# Designing a nanobody against quinone reductase

The target is quinone reductase from Rhodobacterales.

Target sequence: MAKMTLAALSGSLRAGSMSTQMRDTLPELAPDGMQVDCVDIHDVPLFNEDLRVEGVSPPAVARICNALAQADGIVICSPEHNRSVPGVLKMVTDWASTEKGAPLKGKPMVVLTQSSGARGGNLAHYAWRQILSVIGADVVVGPDVSIGLMQDKLQDGRVVDDRARDQIARQLDLLAARIELRRR

Starting nanobody, numbered sequentially along the chain: EVQLVESGGGLVQAGGSLRLSCAASGRTFIIAIMGWFRQAPGKERTFVARIGLVTGRTYYADSVKGRFTISRDNAKNTVYLQMNSLKPEDTAIYYCAAEVLSPSGYVVDYWGQGTQVTVSS

Co-folded model of the target and the binder:
Amino acid sequence: MAKMTLAALSGSLRAGSMSTQMRDTLPELAPDGMQVDCVDIHDVPLFNEDLRVEGVSPPAVARICNALAQADGIVICSPEHNRSVPGVLKMVTDWASTEKGAPLKGKPMVVLTQSSGARGGNLAHYAWRQILSVIGADVVVGPDVSIGLMQDKLQDGRVVDDRARDQIARQLDLLAARIELRRR
Amino acid sequence: EVQLVESGGGLVQAGGSLRLSCAASGRTFIIAIMGWFRQAPGKERTFVARIGLVTGRTYYADSVKGRFTISRDNAKNTVYLQMNSLKPEDTAIYYCAAEVLSPSGYVVDYWGQGTQVTVSS
């Protein structure tokens, strides 16, 4: 497999969140030749274009968007907050959508959601597809990963459930194929 | 359109081996994942094995782990299922499946016609 780098985002700021544990599992699920960069977003400000002074974005925005721009593909690991996307990831995508390099436009992406309930954050998952569609991201469309009862599938900061790991790894396989298609 | 053609099925005694092949043909841009499912008489179709054609990652159903091996030949768009230590319970129609990326960027599922595997005691 040709070398590729993914940027992986978690939609929760709290330490040890289930979405962060899912994100942190991605490096060990990555096949040879795939590197996963777990991008920290804790310092992203609320979206406010006044914070761009003479075209210069806040340092956190510049750091995050540079990581997104340089990645071959992006993985979003998202909780569901009030039937929708988490605010912090919405801020990241709002900033990214207005950044000069357009780091999400045309970018191969997968969306992974989870929840403590049975539905696995499926409404957040569909909200992400709506948001990313207008941004012009190249989201893999196929079997959705919305992992329910996530608390039962974690141990020591990682996803340990074999089926959940396979669902996530399958999405990485699809993302790798999408990245390869784009290179042709 | 993608066409999947299975081969290698047949009748074998318990403890024996068979090797199934699935060749993909037609106009494709990239095949992301290929795999095998099987359907025993009167039962629903169940997963057997899959392999990522870009990544090489394999995954197996618990009932076949250690006995079956899936492999790929990307130059031929072909996957193989080496089935060892066959049991009468492995008797089924084996179907090849592929997840193909279209040029417009969505995943399309394709299925073969199936090949019969019969394991006699």
């Amino acid at each position: 497999m040709a070398k590729m780098t993914l940027a992986a985002l978690s939609g929760s700021l709290r330490a040890g969140s289930m979405s962060t544990q899912m994100r942190d599992t991605l490096p060990e699920l990555a096949p040879d030749g795939m590197q996963v960069d777990c991008v920290d977003i804790h310092d992203v400000p609320l979206f406010n274009e006044d914070l761009r002074v003479e075209g210069v974005s806040p340092p956190a925005v510049a750091r995050i968007c540079n990581a997104l721009a340089q990645a071959d593909g992006i993985v979003i690991c998202s909780p569901e907050h009030n039937r929708s996307v988490p605010g912090v990831l919405k801020m990241v995508t709002d900033w990214a959508s207005t950044e000069k390099g357009a780091p999400l436009k045309g970018k191969p992406m997968v969306v992974l959601t989870q929840s403590s309930g049975a539905r696995g954050g499926n409404l957040a998952h569909y909200a992400w597809r709506q948001i990313l569609s207008v941004i012009g991201a190249d989201v893999v469309v196929g079997p959705d990963v919305s992992i329910g009862l996530m608390q039962d599938k974690l141990q020591d900061g990682r996803v340990v459930d074999d089926r959940a790991r396979d669902q996530i790894a399958r999405q990485l396989d699809l993302l790798a194929a999408r990245i390869e298609l784009r290179r042709r | 359109e993608v066409q999947l053609v299975e081969s290698g099925g047949g009748l074998v005694q318990a403890g024996g081996s068979l090797r199934l092949s699935c060749a993909a043909s037609g106009r494709t841009f990239i095949i992301a994942i290929m795999g095998w499912f099987r359907q025993a008489p009167g039962k629903e179709r169940t997963f057997v094995a899959r392999i990522g054609l870009v990544t090489g990652r394999t995954y197996y159903a618990d009932s076949v782990k250690g006995r079956f091996t899936i492999s790929r030949d990307n130059a031929k768009n072909t996957v193989y299922l080496q089935m060892n230590s066959l049991k009468p319970e492995d008797t089924a129609i084996y179907y090849c499946a592929a997840e193909v990326l279209s040029p417009s960027g969505y995943v399309v599922d394709y299925w073969g016609q199936g090949t019969q595997v019969t394991v006699s005691s």

All structures and binding effects here are computed, and only experiments could confirm them.

## I30V and G52D

What happens when the binder takes I30V in CDR1 and G52D in CDR2?

Result: A large loss of binding is predicted, and the starting design remains the current lead. Its Ile30 lies against target Ala177, Glu180, Leu181 and Arg184, while Gly52 grazes target Asp173. An aspartate there might repel Asp173, but the variant cannot be placed reliably, so its contacts are unknown.

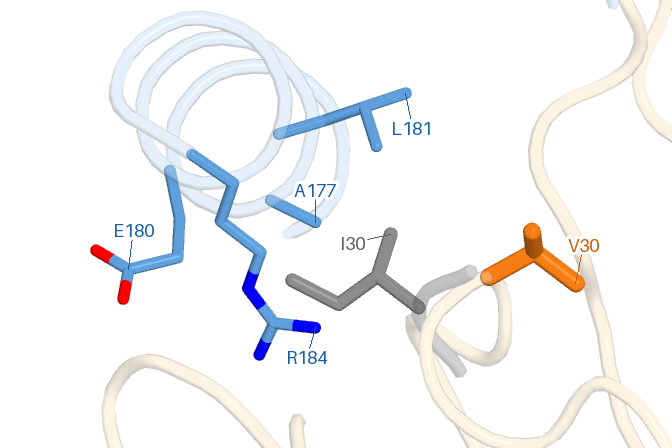
I30V overlaid on the earlier pose near target Ala177, Glu180, Leu181 and Arg184, with the old side chain gray, the new one orange and target residues blue. Here and below, any dashes link polar atoms that lie close in one sampled model; a bond that most other predictions lack is treated as absent in the text.

## T55I and L101G

How does the binder fare with T55I in CDR2 and L101G in CDR3?

Result: The pair is predicted to impair binding and is dropped. Ile55 adds contact with target Ala176 but lacks the hydroxyl for threonine's hydrogen bond to Asp173. Gly101 gives up leucine's packing against target Ala177 and Arg178, and the binder shifts position. Either loss could matter.

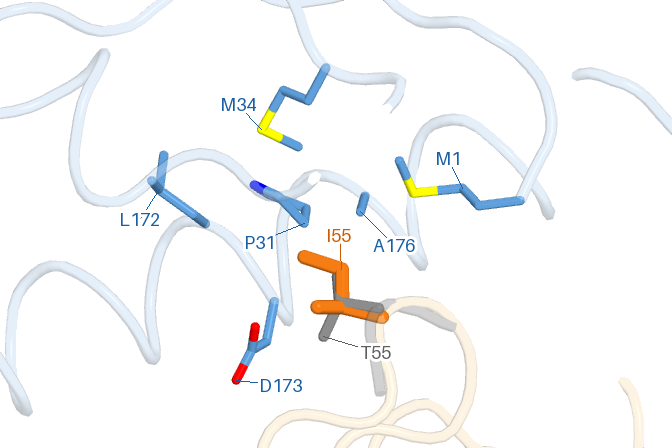
T55I beside target Pro31, Asp173 and Ala176.

## L53I and Y106K

What follows from L53I in CDR2 together with Y106K in CDR3?

Result: Predicted binding is essentially unchanged, so the current lead stays. Binder position 53 has no consistent target contact with either side chain. Tyr106 rests on target Val141, which lysine only brushes. New packing between binder Val107 and target Gly142 may compensate.

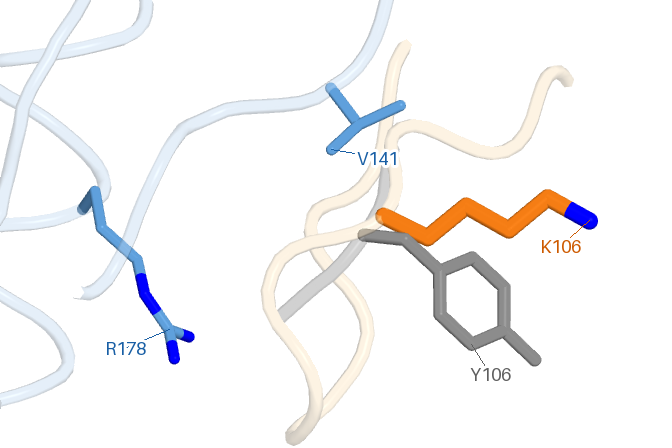
Y106K near target Val141 and Arg178.

## E99Q and S104Y

How do the CDR3 mutations E99Q and S104Y affect the binder?

Result: Affinity is expected to stay about level, and neither is kept. Binder Glu99 forms a salt bridge with target Arg170, and neutral glutamine replaces it with a hydrogen bond, suggesting that the charge is dispensable. Tyr104, despite its size, only skims target Arg178, as serine does.

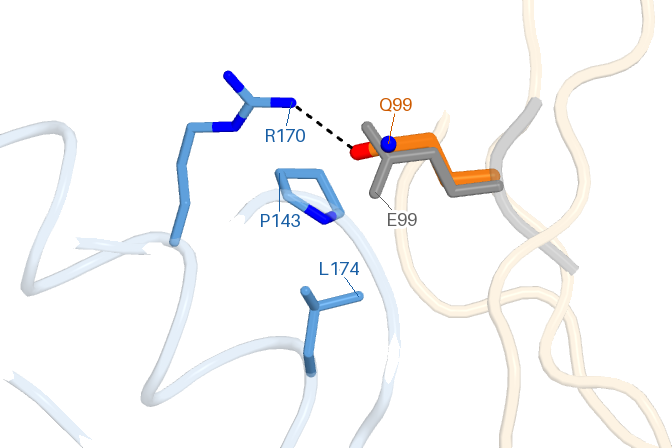
E99Q beside target Arg170 and Leu174.

## I30L and A32M

What do I30L and A32M do together in CDR1?

Result: They are expected to reduce affinity sharply and are discarded. Binder Leu30 keeps isoleucine's contacts except target Arg184. Met32 presses against target Leu174 and Ala177, which alanine hardly reaches, while binder Ile33 loses Arg170, Asp173 and Leu174. The longer methionine may be crowding its neighbor off the helix.

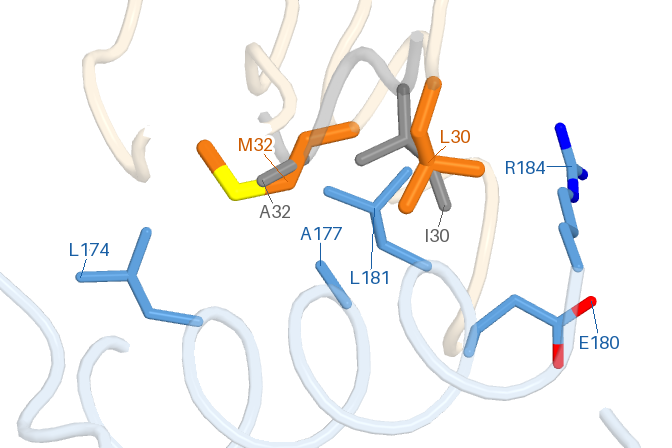
I30L and A32M facing target Leu174, Ala177, Leu181 and Arg184.

## I30F and Y106F

What if phenylalanine occupies both positions, through I30F in CDR1 and Y106F in CDR3?

Result: This variant is predicted to improve binding and becomes the current lead. Binder Phe30 packs only against target Leu181, a suitable nonpolar partner, while binder Phe29 takes up contact with Leu181 and Arg184. Phe106 holds target Val141 without tyrosine's hydroxyl, and binder Val107 gains Gly142, although Ile33 loses Arg170 and Asp173. Better nonpolar fit is plausible, but neither mutation can be credited alone.

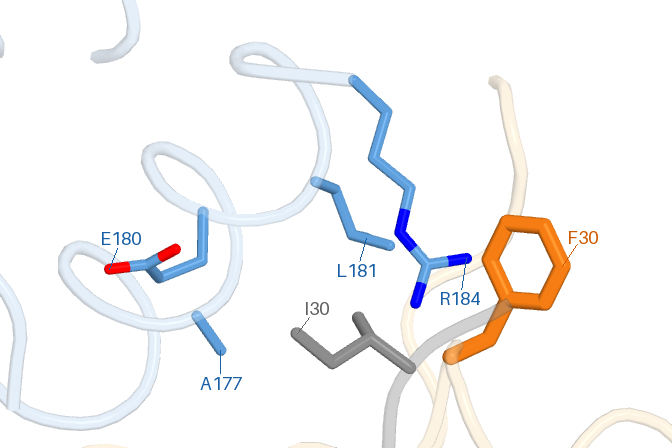
I30F near target Ala177, Glu180, Leu181 and Arg184.

## F29L and P103D

How does the new lead respond to F29L in CDR1 and P103D in CDR3?

Result: Another gain is predicted, and both mutations are carried forward. Binder Leu29 only grazes target Leu181 and Arg184, where phenylalanine packs. Asp103 retains proline's backbone hydrogen bond to target Arg178. A negative charge near that arginine could help, but no salt bridge appears, and the contacts leave the gain unexplained.

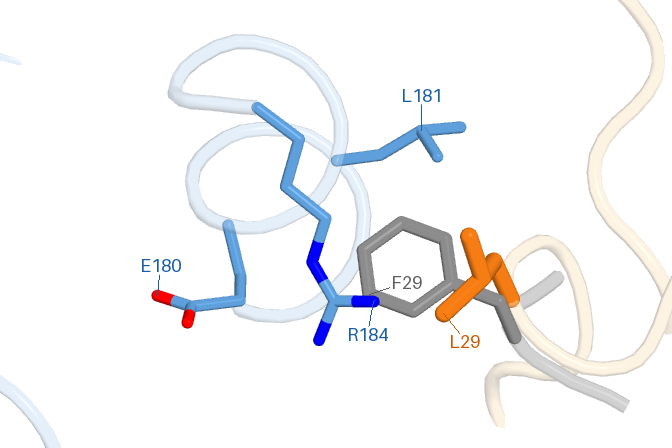
F29L near target Glu180, Leu181 and Arg184.

## F30M and V107M

What is the effect of the methionines F30M in CDR1 and V107M in CDR3?

Result: The predicted loss is large, and the lead is retained. Binder Met30 still meets target Leu181. Met107 keeps target Leu174 but loses valine's packing on Gly142 and its backbone hydrogen bond with Val141. Binder Arg50 also loses its salt bridge to target Asp166. Valine's branched shape favors extended backbones, which may support the pairing with Val141.

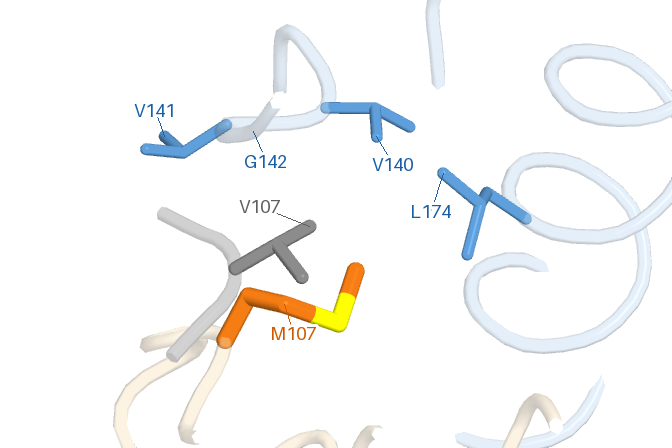
V107M among target Val141, Gly142 and Leu174.

## S104D and F106N

How does CDR3 handle the polar mutations S104D and F106N?

Result: Affinity is expected to fall, so both are set aside. Binder Asp104, like serine, stays at the fringe near target Val139, now also brushing Arg178. Asn106 gives up phenylalanine's packing on target Val141. That may contribute, although lysine also loosens this contact in a variant with no predicted loss.

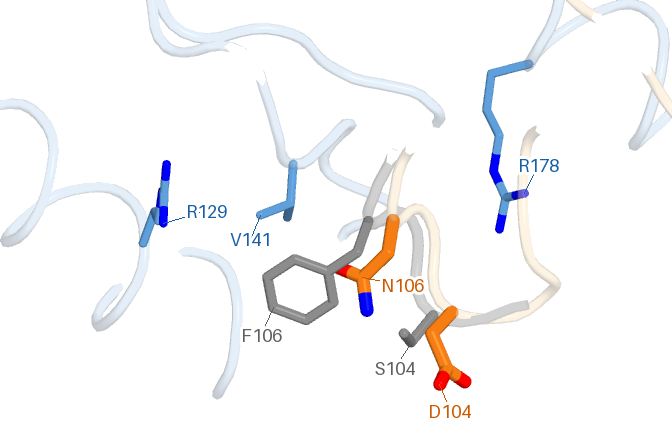
S104D and F106N near target Val141 and Arg178.

## F30Y and V54K

What comes of F30Y in CDR1 combined with V54K in CDR2?

Result: The combination is predicted to impair binding severely and is not kept. Binder Tyr30 preserves the contact with target Leu181. Val54 nestles among target Met1, Ala176, Ala177 and Glu180, whereas lysine retains only Ala177 and Glu180 and forms no salt bridge. A long, charged side chain probably suits this largely nonpolar patch poorly, though tyrosine's hydroxyl may also cost something.

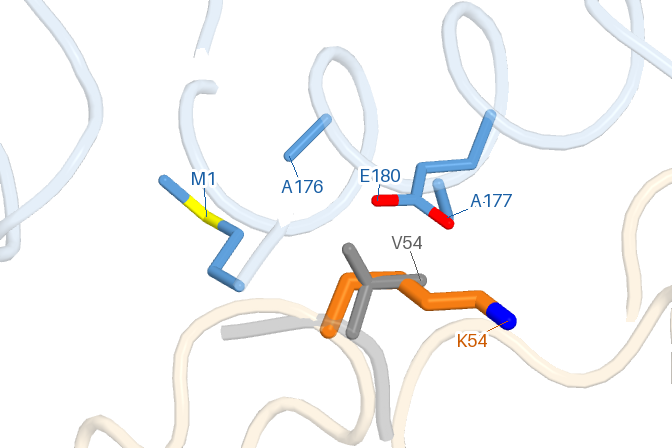
V54K beside target Met1, Ala176, Ala177 and Glu180.

## Y59F and G105I

Where do Y59F in CDR2 and G105I in CDR3 leave the binder?

Result: A steep drop in affinity is expected, leaving the lead in place. Binder Phe59 rests on target Asp166 as tyrosine does. Ile105 keeps glycine's backbone hydrogen bond with target Val141 and adds packing there, yet binder Ser102 and Asp103 lose their backbone hydrogen bonds to target Arg178. The loop may need glycine's flexibility to reach both partners.

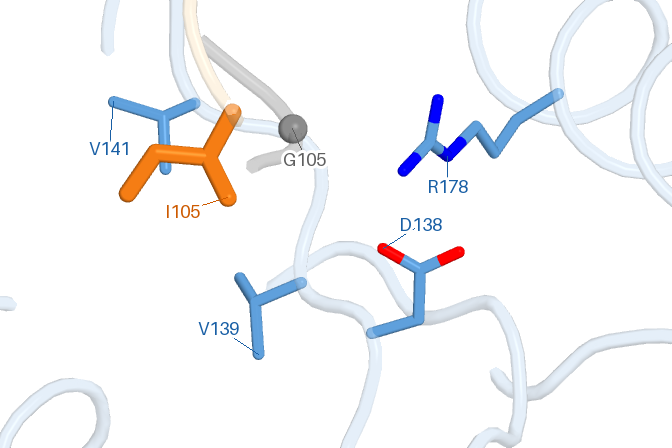
G105I near target Val139, Val141 and Arg178.

## L53I and E99A

What happens when L53I in CDR2 is paired with E99A in CDR3?

Result: This pair is expected to enhance affinity, and the variant becomes the current lead. Binder position 53 again makes no lasting target contact. Ala99 gives up the salt bridge to target Arg170, only lightly touching it and Leu174, while binder Ile33 regains packing on Arg170. The gain may come from no longer stripping water from a glutamate, though a contribution from Ile53 cannot be excluded.

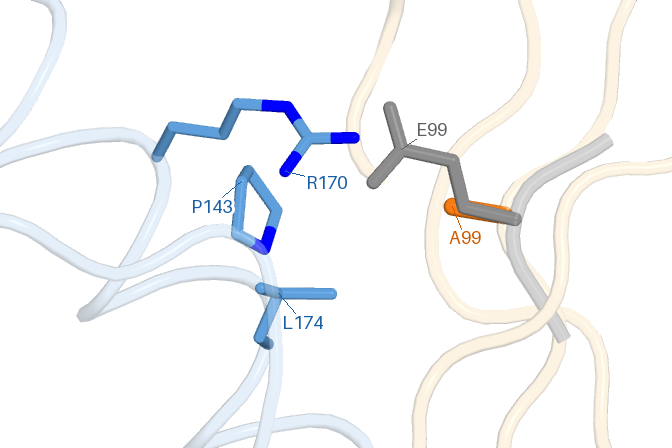
E99A beside target Arg170 and Leu174.

## R57K and Y59S

How do R57K and Y59S play out in CDR2?

Result: The variant brings a large predicted loss and is dropped. In the lead, binder Arg57 forms a salt bridge with target Asp173, packs against Ala169 and hydrogen-bonds to the backbone of target Leu29, while Tyr59 covers target Asp166. Lysine lacks arginine's forked tip and serine lacks the ring, but without a dependable model the cause is uncertain.

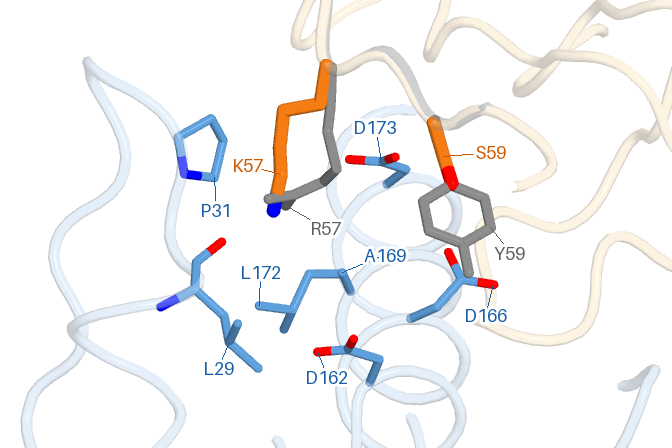
R57K and Y59S overlaid on the earlier pose near target Leu29, Asp166, Ala169 and Asp173.

## G105F and F106I

What do the adjacent CDR3 mutations G105F and F106I bring?

Result: Predicted binding falls sharply, and the lead stands. Its Gly105 pairs with the backbone of target Val141 while Phe106 packs against that residue. No trustworthy pose emerges for the variant, but the outcome again suggests little tolerance for bulk at binder position 105.

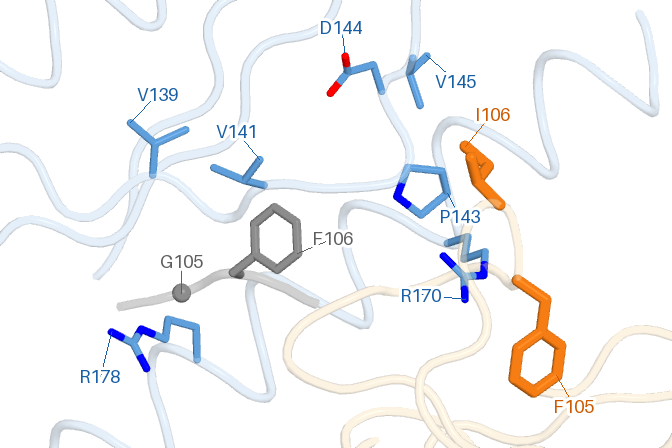
G105F and F106I overlaid on the earlier pose near target Val139, Val141 and Arg178.

## T55I and R57H

How does T55I behave alongside R57H in CDR2?

Result: The mutations are predicted to impair binding, and neither is adopted. Binder Ile55 trades target Met1 for Met34, Leu172 and Ala176, but again loses the hydrogen bond to Asp173. His57 hydrogen-bonds to the backbones of target Leu29 and Ala169, yet offers Asp173 a hydrogen bond instead of a salt bridge. The added contacts apparently cannot offset poorer pairing with that aspartate.

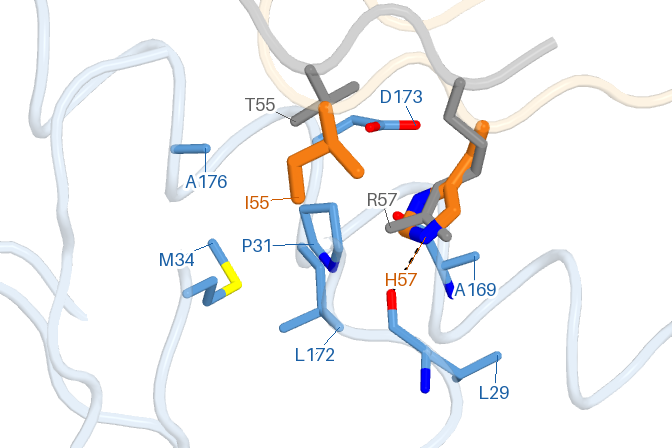
T55I and R57H among target Leu29, Pro31, Ala169 and Asp173.

## G52N and T55P

What results from G52N and T55P in CDR2?

Result: Affinity is expected to drop greatly, so the lead is unchanged. Binder Gly52 and Thr55 both lie by target Asp173. Asparagine adds bulk, while proline removes threonine's hydroxyl and constrains the backbone. Either could distort the loop, but the variant's placement is too uncertain to tell.

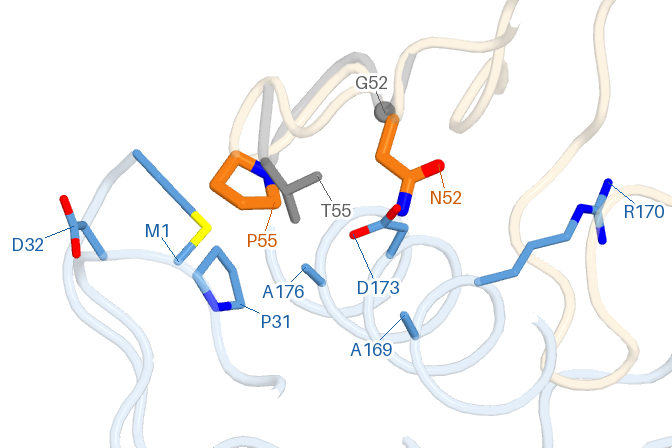
G52N and T55P overlaid on the earlier pose near target Pro31 and Asp173.

## The resulting design

The best design carries F29L, I30F, L53I, E99A, P103D and Y106F. Its interface is modelled with confidence, and it is predicted to bind far better than the start.

Final sequence: EVQLVESGGGLVQAGGSLRLSCAASGRTLFIAIMGWFRQAPGKERTFVARIGIVTGRTYYADSVKGRFTISRDNAKNTVYLQMNSLKPEDTAIYYCAAAVLSDSGFVVDYWGQGTQVTVSS

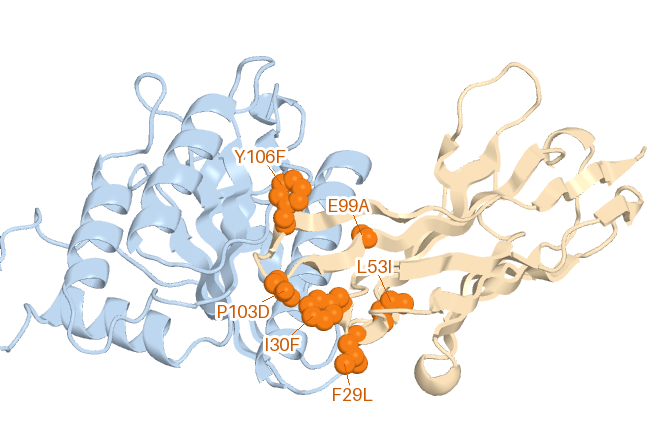
The whole final complex, with the target pale blue, the binder pale orange and side chains that differ from the start as orange spheres.

## What this target wants

Because mutations come in pairs, preferences at single positions remain inferences. Along the target helix from Asp166 to Leu181, the predictions favor polar partners for the aspartates: binder Arg50 for Asp166, and Thr55 and Arg57 for Asp173, with Tyr59 also resting on Asp166. They favor nonpolar packing from binder Phe30, Ile33, Val54 and Leu101, and a small, neutral residue at 99.

In CDR3, they favor backbone hydrogen bonds from binder Ser102 and Asp103 to target Arg178, and from Gly105 and Val107 to target Val141, with Phe106 packed alongside.

The predictions argue against enlarging binder Ala32, Gly52 or Gly105, placing lysine at 54 or methionine at 107, and trading the polar bonds to target Asp173 for extra packing.